# Shaping a minibinder for a plant peptidyl-tRNA hydrolase

The target is a peptidyl-tRNA hydrolase from flowering plants (Mesangiospermae), or possibly one domain of it. Its site combines a helical surface with nearby strands, against which a 71-residue minibinder lays its own sheet and helix. Every complex here is modeled and every binding outcome predicted, with nothing measured.

Target sequence: MNSFRYPSSNSKKVFVVRQDLKMGAGKIASQCAHAATGMYSELMQSNRYVLRQWELCGQAKIVVTCKNQQEMNKLKDAAESIGLPTFTVADAGRTQVSAGSKTVLAIGPGNKSAVDSVTGKQRLL

Starting binder: MSVRVSVRPLRGGYYELTLRFRDPDGRREYRDTIILRLASEREAEEIAEEVARELRSVLEALAARLRARAQ

Backbone model:
């Protein structure tokens, strides 16, 4: 048996996907990737320190669901109220969803307990 | 600026899609992962290729904005 070792990660990032939009797996993957890219872009411009901390800490990536846009808005507001970075993807009107729909909310990177305080109740995808 | 997307199969029909971004300076590479249940490795690879293609367009637009701001 290998030696016991706790993974040490203080950093977490979560993608919140709207269940009510009923997106297929490929669309979910695309929208999460856009959220990842948008968050990367935002942090490159505004807070390279946070981006550096995320790079150093490894990346536990959890995809969870929320019921509808109102719940997504509540999660976004909660994350922002404790200083977590957020990014919301608005779909351009491709297949499956109407134009301008907010499909994925990225929360983080940030302290694991802080992220869990916002999203810990959400169901895993 | 560049992006690559790779696929690693996991248990239970899950696939790990890893996005790798190279920042405009070429000095750093960032990773992000998405884990999804998919029908097959072939579907995962097709999705990864499509995602990489979409993101290259986005990252080219970002690079252009960063160059414009540097003036």
């Amino acid at each position: 048996m290998n030696s016991f070792r706790y993974p040490s990660s203080n950093s977490k990032k979560v993608f919140v996907v709207r269940q009510d939009l009923k997106m297929g797996a490929g669309k979910i993957a695309s929208q999460c990737a856009h959220a990842a890219t948008g968050m990367y872009s935002e942090l490159m411009q505004s807070n390279r320190y946070v981006l550096r901390q995320w790079e150093l800490c490894g990346q536990a990536k959890i995809v969870v669901t929320c019921k509808n846009q109102q719940e997504m808005n509540k999660l976004k507001d909660a994350a922002e109220s404790i200083g977590l970075p957020t990014f919301t993807v608005a779909d351009a009107g491709r297949t499956q969803v109407s134009a301008g729909s907010k499909t994925v909310l990225a929360i983080g990177p940030g302290n694991k307990s802080a992220v869990d305080s916002v999203t810990g109740k959400q169901r895993l995808l | 600026m560049s992006v690559r997307v790779s696929v690693r199969p996991l248990r239970g029909g899950y696939y790990e899609l890893t996005l790798r971004f190279r920042d405009p300076d070429g000095r750093r590479e960032y990773r992000d992962t998405i884990i999804l249940r998919l029908a097959s490795e072939r579907e995962a690879e097709e999705i990864a290729e499509e995602v990489a293609r979409e993101l290259r367009s986005v990252l080219e637009a970002l690079a252009a904005r960063l160059r414009a701001r540097a003036q």

Each step makes substitutions in the template, the best binder so far, and is compared with it. Because substitutions arrive in groups, the explanations are inferences.

## The faces of the sheet and helix

What follows from F21D+Y30V, when binder F21 rests on target A36, T37 and Y40, and binder Y30 on target Y40, L51, W54 and E55? The variant ranks lower, and the model cannot place it reliably. Removing two rings while bringing a charge to a largely nonpolar patch may be too costly.

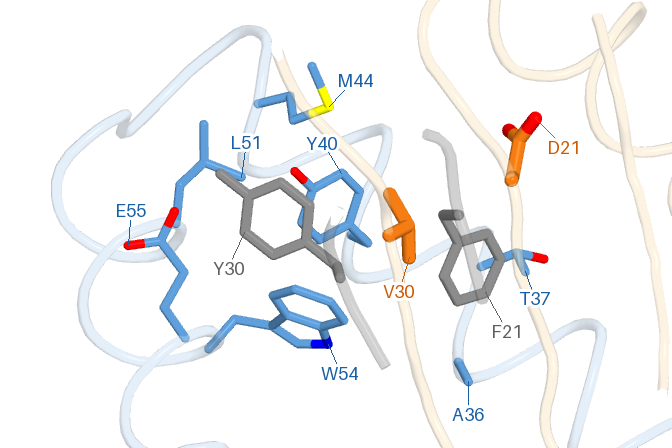
Y30V and F21D near target Y40, L51 and W54, with old side chains gray, new ones orange and target residues blue. The close-ups each come from a single predicted structure, whose polar contacts are dashed; the text follows the consensus of the predictions, so the two can differ.

How does M1G+D23V+Y30F fare, with binder M1 making no lasting contact, D23 grazing target Y40 and M44, and Y30 on that same patch? Predicted affinity is essentially unchanged, and the template stays. Binder V23 leans on target Y40, and F30 keeps the tyrosine's partners, suggesting that the ring does most of the packing.

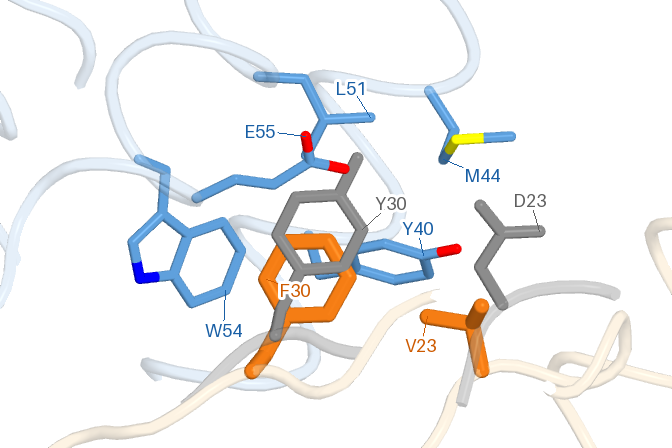
Y30F and D23V beside target Y40, M44 and W54.

What about L17W+R28Y, where binder L17 brushes target A29, and binder R28 pairs with target E55 while lying against the like-charged R52? The pair is computed to be unfavorable and yields no dependable pose. Tyrosine removes a possible repulsion but also a salt bridge, and tryptophan may crowd the interface.

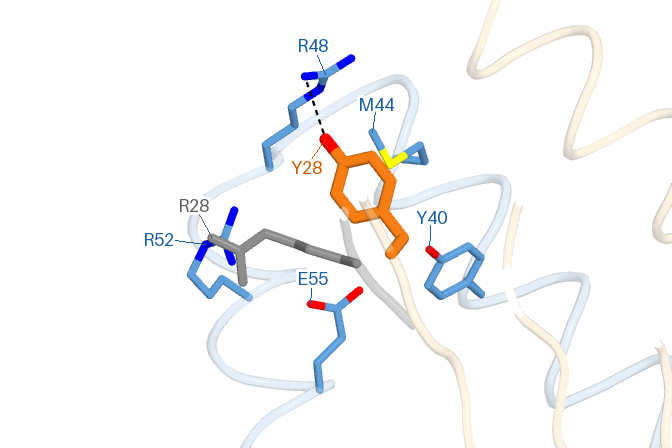
R28Y near target R52 and E55.

Binder L19 sits on target A33, while binder L17 and E29 only skim target A29 and E55, respectively. What does L17M+L19R+E29D do? It is less likely to bind, by the model, and its placement is uncertain. Arginine is the natural suspect, since an alanine surface offers nothing to offset a charge.

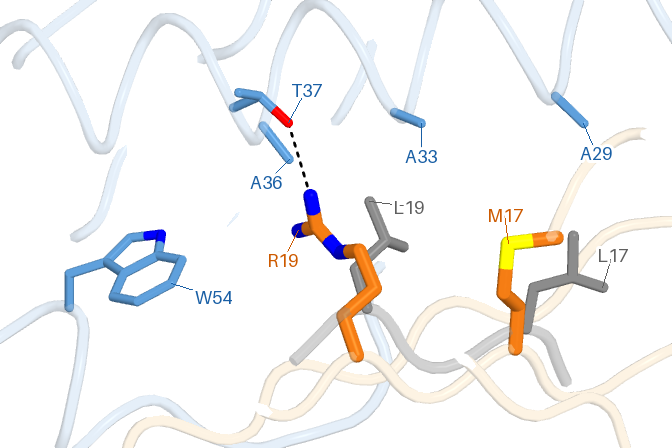
L19R and L17M near target A29, A33 and A36.

On the binder's helix, V51 meets target S30 and A33, and E54 hydrogen-bonds to target S30 and H34. Where does V51L+E54K land? It ranks lower, with no settled binding position. Lysine cannot accept hydrogen bonds as glutamate does, and leucine may not fit the valine's space.

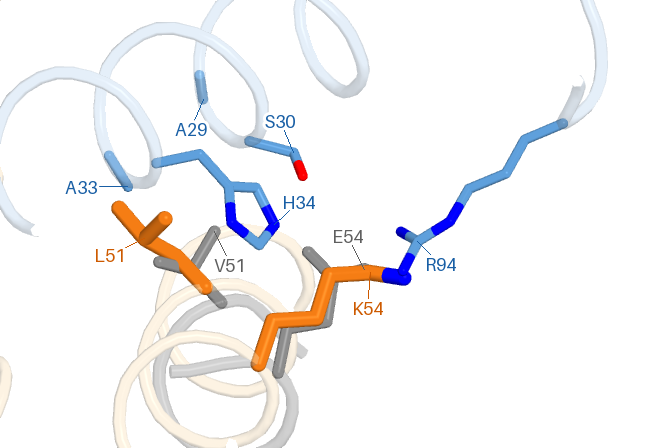
E54K and V51L overlaid on the template's pose, near target S30, A33 and H34.

How does the helix respond to I47M+L59Y+R65F, given that binder I47 lies on target G26, L59 lies on target T37, and R65 just reaches target S41 and Q45? Predicted affinity is lower, and the docking is unreliable. Two new rings may be hard to accommodate, though no contacts are available to confirm this.

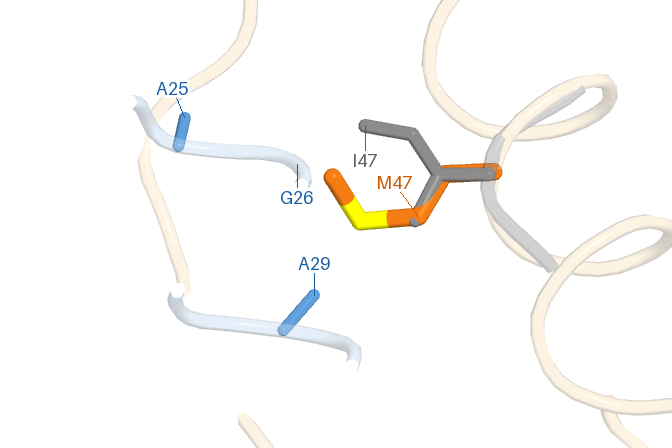
I47M overlaid on the template's pose, near target A25, G26 and A29.

What comes of L19K+F21L+I35R, which replaces the binder's contacts with target A33 and with A36, T37 and Y40, plus I35's faint touch on target V63? The trio is predicted to destabilize the complex, leaving no clear pose. Again a charge faces target A33, and another arrives beside a nonpolar valine.

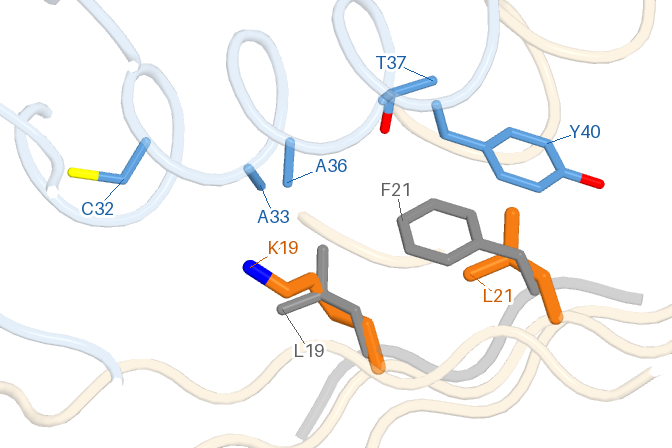
F21L and L19K overlaid on the template's pose, near target A33, T37 and Y40.

## The third strand and its surroundings

Binder E29 skims target E55, binder T33 grazes target F15, Q59 and K61, and binder L36 lies against target I28 and A29. What does E29P+T33S+L36M bring? It ranks higher and becomes the template. Binder P29 makes no lasting contact, but M36 also reaches target A25. Binder S33 rests on target A60, and both S33 and I35 form backbone hydrogen bonds with target K61. The binder's third strand appears to pair more closely with the target's strand, though no single substitution can take the credit.

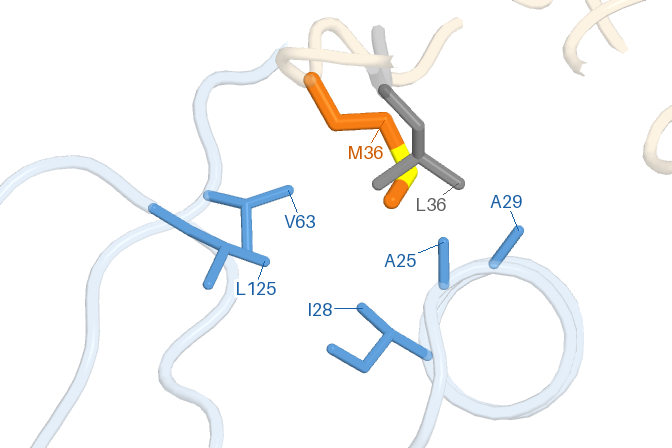
L36M among target A25, I28, A29 and V63.

What happens with F21N+I47G+R65I, now that binder F21 touches target T37 and Y40, I47 covers target A25 and G26, and R65 has no steady partner? Predicted affinity is far lower, and no trustworthy pose emerges. Glycine removes a packing side chain and tends to weaken helices, while asparagine may be too polar for its surroundings.

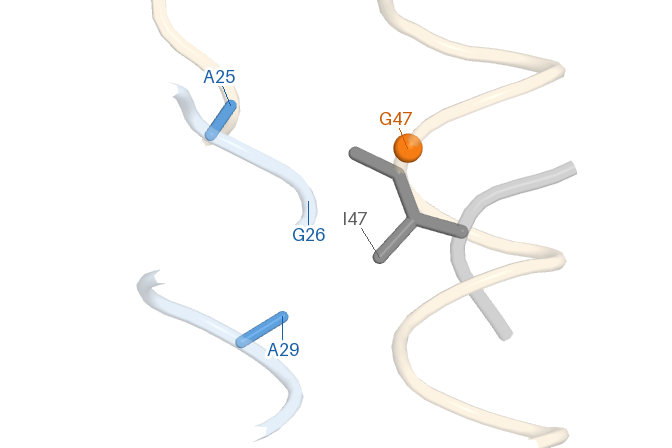
I47G overlaid on the template's pose, near target A25 and G26.

Binder Y14 only brushes target L124 and L125, and binder V58 barely reaches target H34 and T37. How does Y14R+V58I compare? It is predicted to stabilize the complex and is carried forward. Binder R14 now lies along target L124, and I58 against target H34. Arginine's long stem and isoleucine's extra carbon plausibly close small gaps.

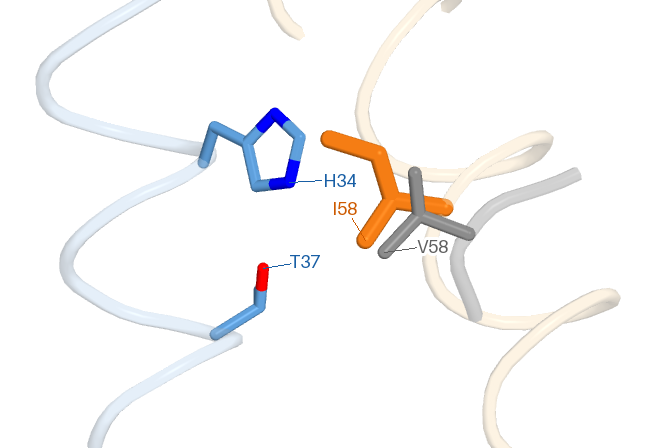
V58I beside target H34 and T37.

What is the effect of T18I+Y30F, with binder T18 lacking a steady partner and Y30 on target Y40, L51 and E55? The variant ranks lower. Binder I18 gains no contact, F30 trades target L51 for W54, and binder D23 loses its hydrogen bond and packing with target Y40. Since Y30F also appeared in a neutral step, either T18I or the changed context may be responsible.

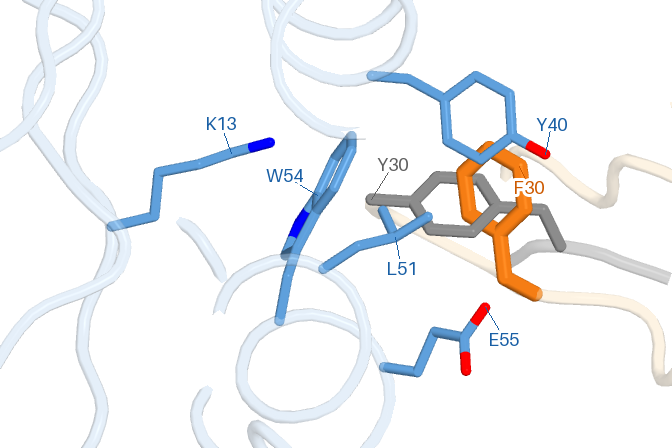
Y30F among target Y40, L51, W54 and E55.

Binder R14 rests on target L124, E43 grazes target A25, and I35 touches target A60 while its backbone bonds to target K61 and V63. What does R14F+I35V+E43A change? The set is computed to be unfavorable. Binder F14 merely brushes target L125, A43 has no stable contact, and V35 keeps only the K61 bond. A looser hold on the target's strand and tail probably contributes.

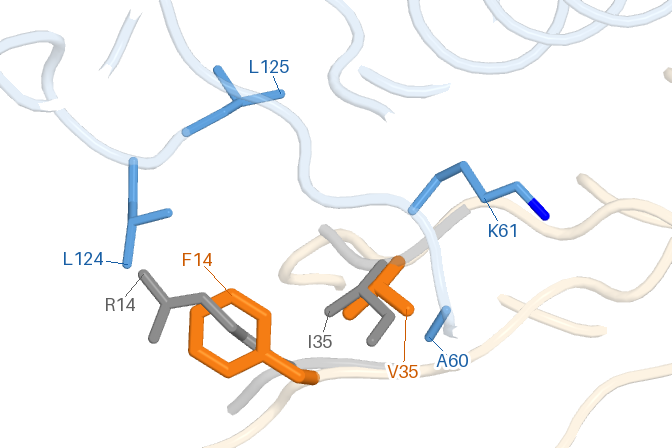
I35V and R14F near target A60, K61, L124 and L125.

How does the model judge Y30E+M36Y+R69Q, where binder Y30 covers target Y40, L51 and E55, M36 nestles among target A25, I28, A29 and V63, and R69 skims target Q45? The variant is much less likely to bind, by the model, which finds no convincing placement. Glutamate swaps a ring for a negative charge near target E55, and a rigid tyrosine may not fit where methionine bends.

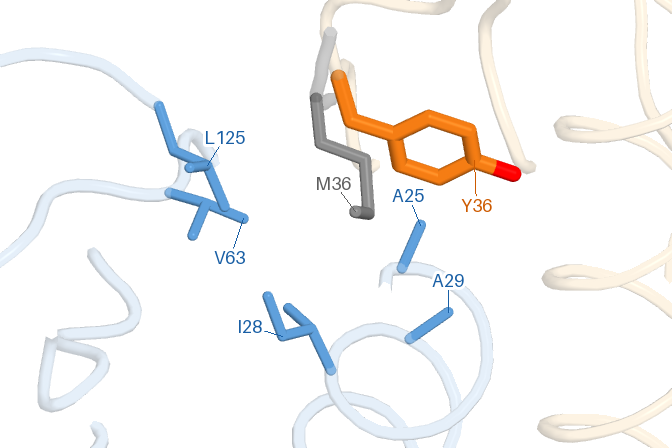
M36Y overlaid on the template's pose, among target A25, I28, A29 and V63.

## The loop beside target Y40

Binder D23 touches and hydrogen-bonds to target Y40, while binder I47 covers target A25 and G26. What does D23H+I47T do? It ranks about level, so the template stands. Binder H23 contacts target Y40 and S41, hydrogen-bonding to the latter, but T47 barely meets the target, and binder E54 loses its bond to target S30. Gains and losses seem to cancel.

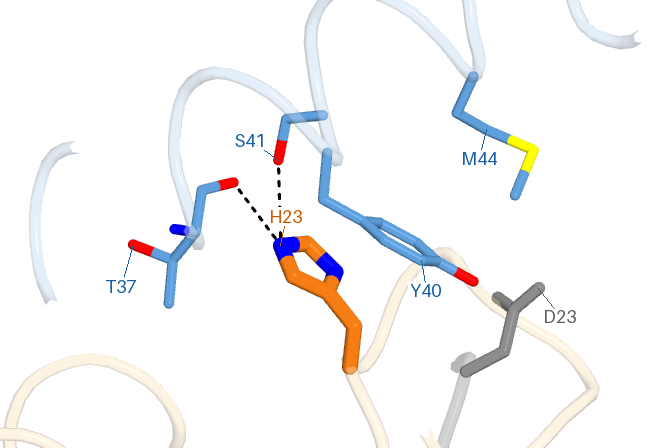
D23H near target Y40 and S41.

What of F21A+P24M+E43R, with binder F21 on target T37 and Y40, P24 making no lasting contact, and E43 grazing target A25? Predicted affinity is far higher, and this becomes the template. Binder A21 has no steady contact and R43 only brushes target G26, but M24 settles on target Y40. Binder Y30 gains target T37, D32 gains target W54, and R14 bonds to the backbone of target L125, while binder D23 releases target Y40. Alanine may make room for this repacking, so the earlier losses involving binder position 21 do not show that it needs a ring.

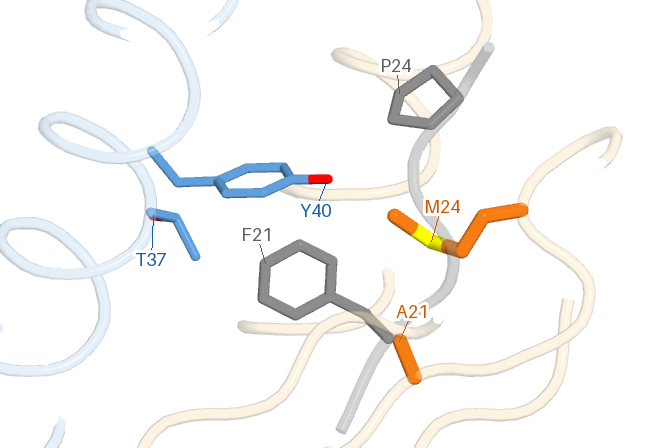
F21A and P24M beside target T37 and Y40.

## Strand pairing and central packing

Binder I35 rests on target A60 and I62 and pairs with the backbone of target K61 and V63, while binder L38 skims target A25 and V51 meets target A29. Where does I35F+L38I+V51S fall? It ranks far lower, without a credible pose. Phenylalanine could disturb the strand pairing, and serine gives up nonpolar packing.

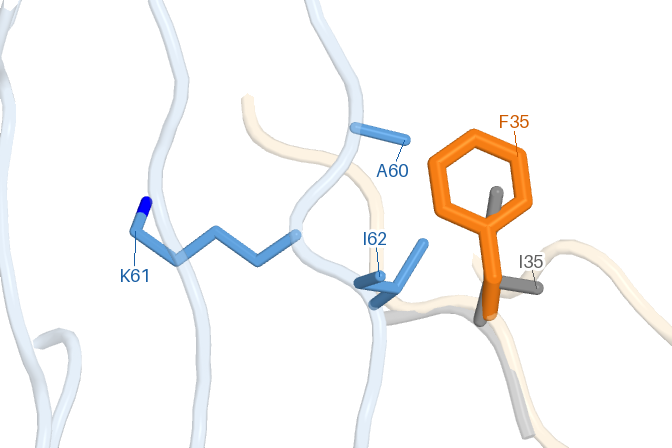
I35F overlaid on the template's pose, near target A60, K61 and I62.

What results from L17E+I47V+L62I, when binder L17 brushes target A29, I47 covers target A25 and G26, and L62 lies on target Y40 and S41? The combination is computed to be strongly unfavorable, and its position is unresolved. Glutamate near a nonpolar surface is a plausible cause, although isoleucine also suits a helix less well than leucine.

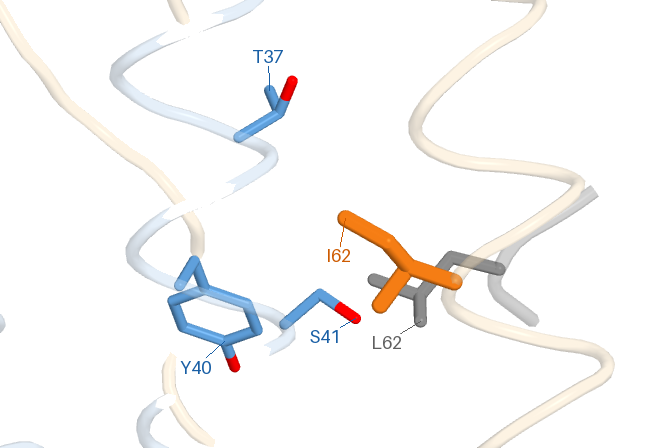
L62I near target T37, Y40 and S41.

Binder L19 sits on target A33, R43 brushes target G26, and D32 forms salt bridges with target K13 and K61 while touching A36 and W54. How does L19E+D32A+R43N turn out? It is predicted to destabilize the complex greatly, and the binder shifts. Binder E19 keeps target A33 and pairs with K61, but A32 hardly touches the target and N43 has no steady partner. Binder R14 also loses the target's tail. The new salt bridge apparently cannot replace the aspartate's anchoring.

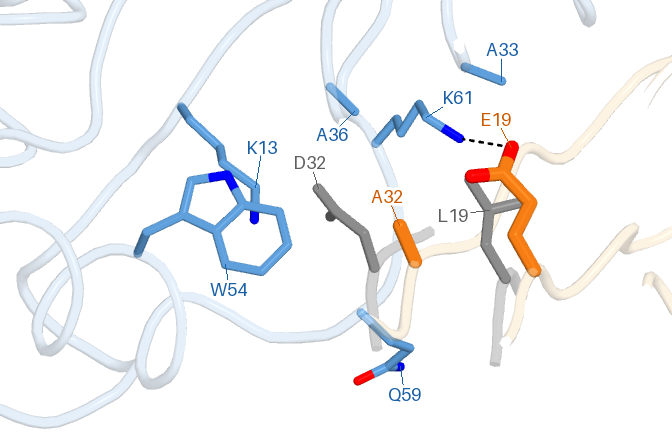
D32A and L19E near target K13, A33 and K61.

## The interface as a whole

The best design carries Y14R+F21A+P24M+E29P+T33S+L36M+E43R+V58I. It ranks far higher than the start, and its predicted interface is confident.

Final binder: MSVRVSVRPLRGGRYELTLRARDMDGRRPYRDSIIMRLASERRAEEIAEEVARELRSILEALAARLRARAQ

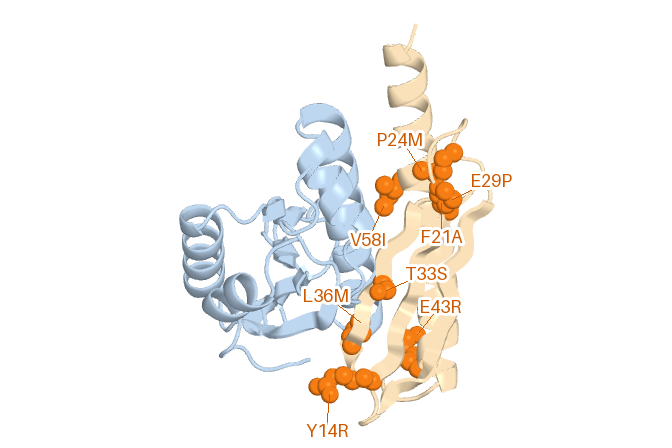
The final complex, with the target pale blue, the binder pale orange and side chains that differ from the start as orange spheres.

The predictions favor a binder strand that pairs with the backbone of target K61 and V63, with serine at binder position 33, isoleucines at 34 and 35, and a flexible methionine at 36. Charges belong where they have partners: binder D32 with target K13 and K61, and binder R28 with target E55. Binder R14 reaches the target's tail at L124 and L125.

Around target Y40, the favored arrangement is a ring at binder position 30, preferably tyrosine, with a small alanine at 21 and methionine at 24. Along the target's helical face, it is moderately sized nonpolar side chains at binder positions 19, 47, 51, 58 and 62, with binder E54 bonding to target S30 and H34.

With the caution that substitutions were only tried in groups, the predictions argue against charges at binder positions 17 and 19, large rings at 35 and 36, glycine at 47, and losing either the ring at 30 or the aspartate at 32.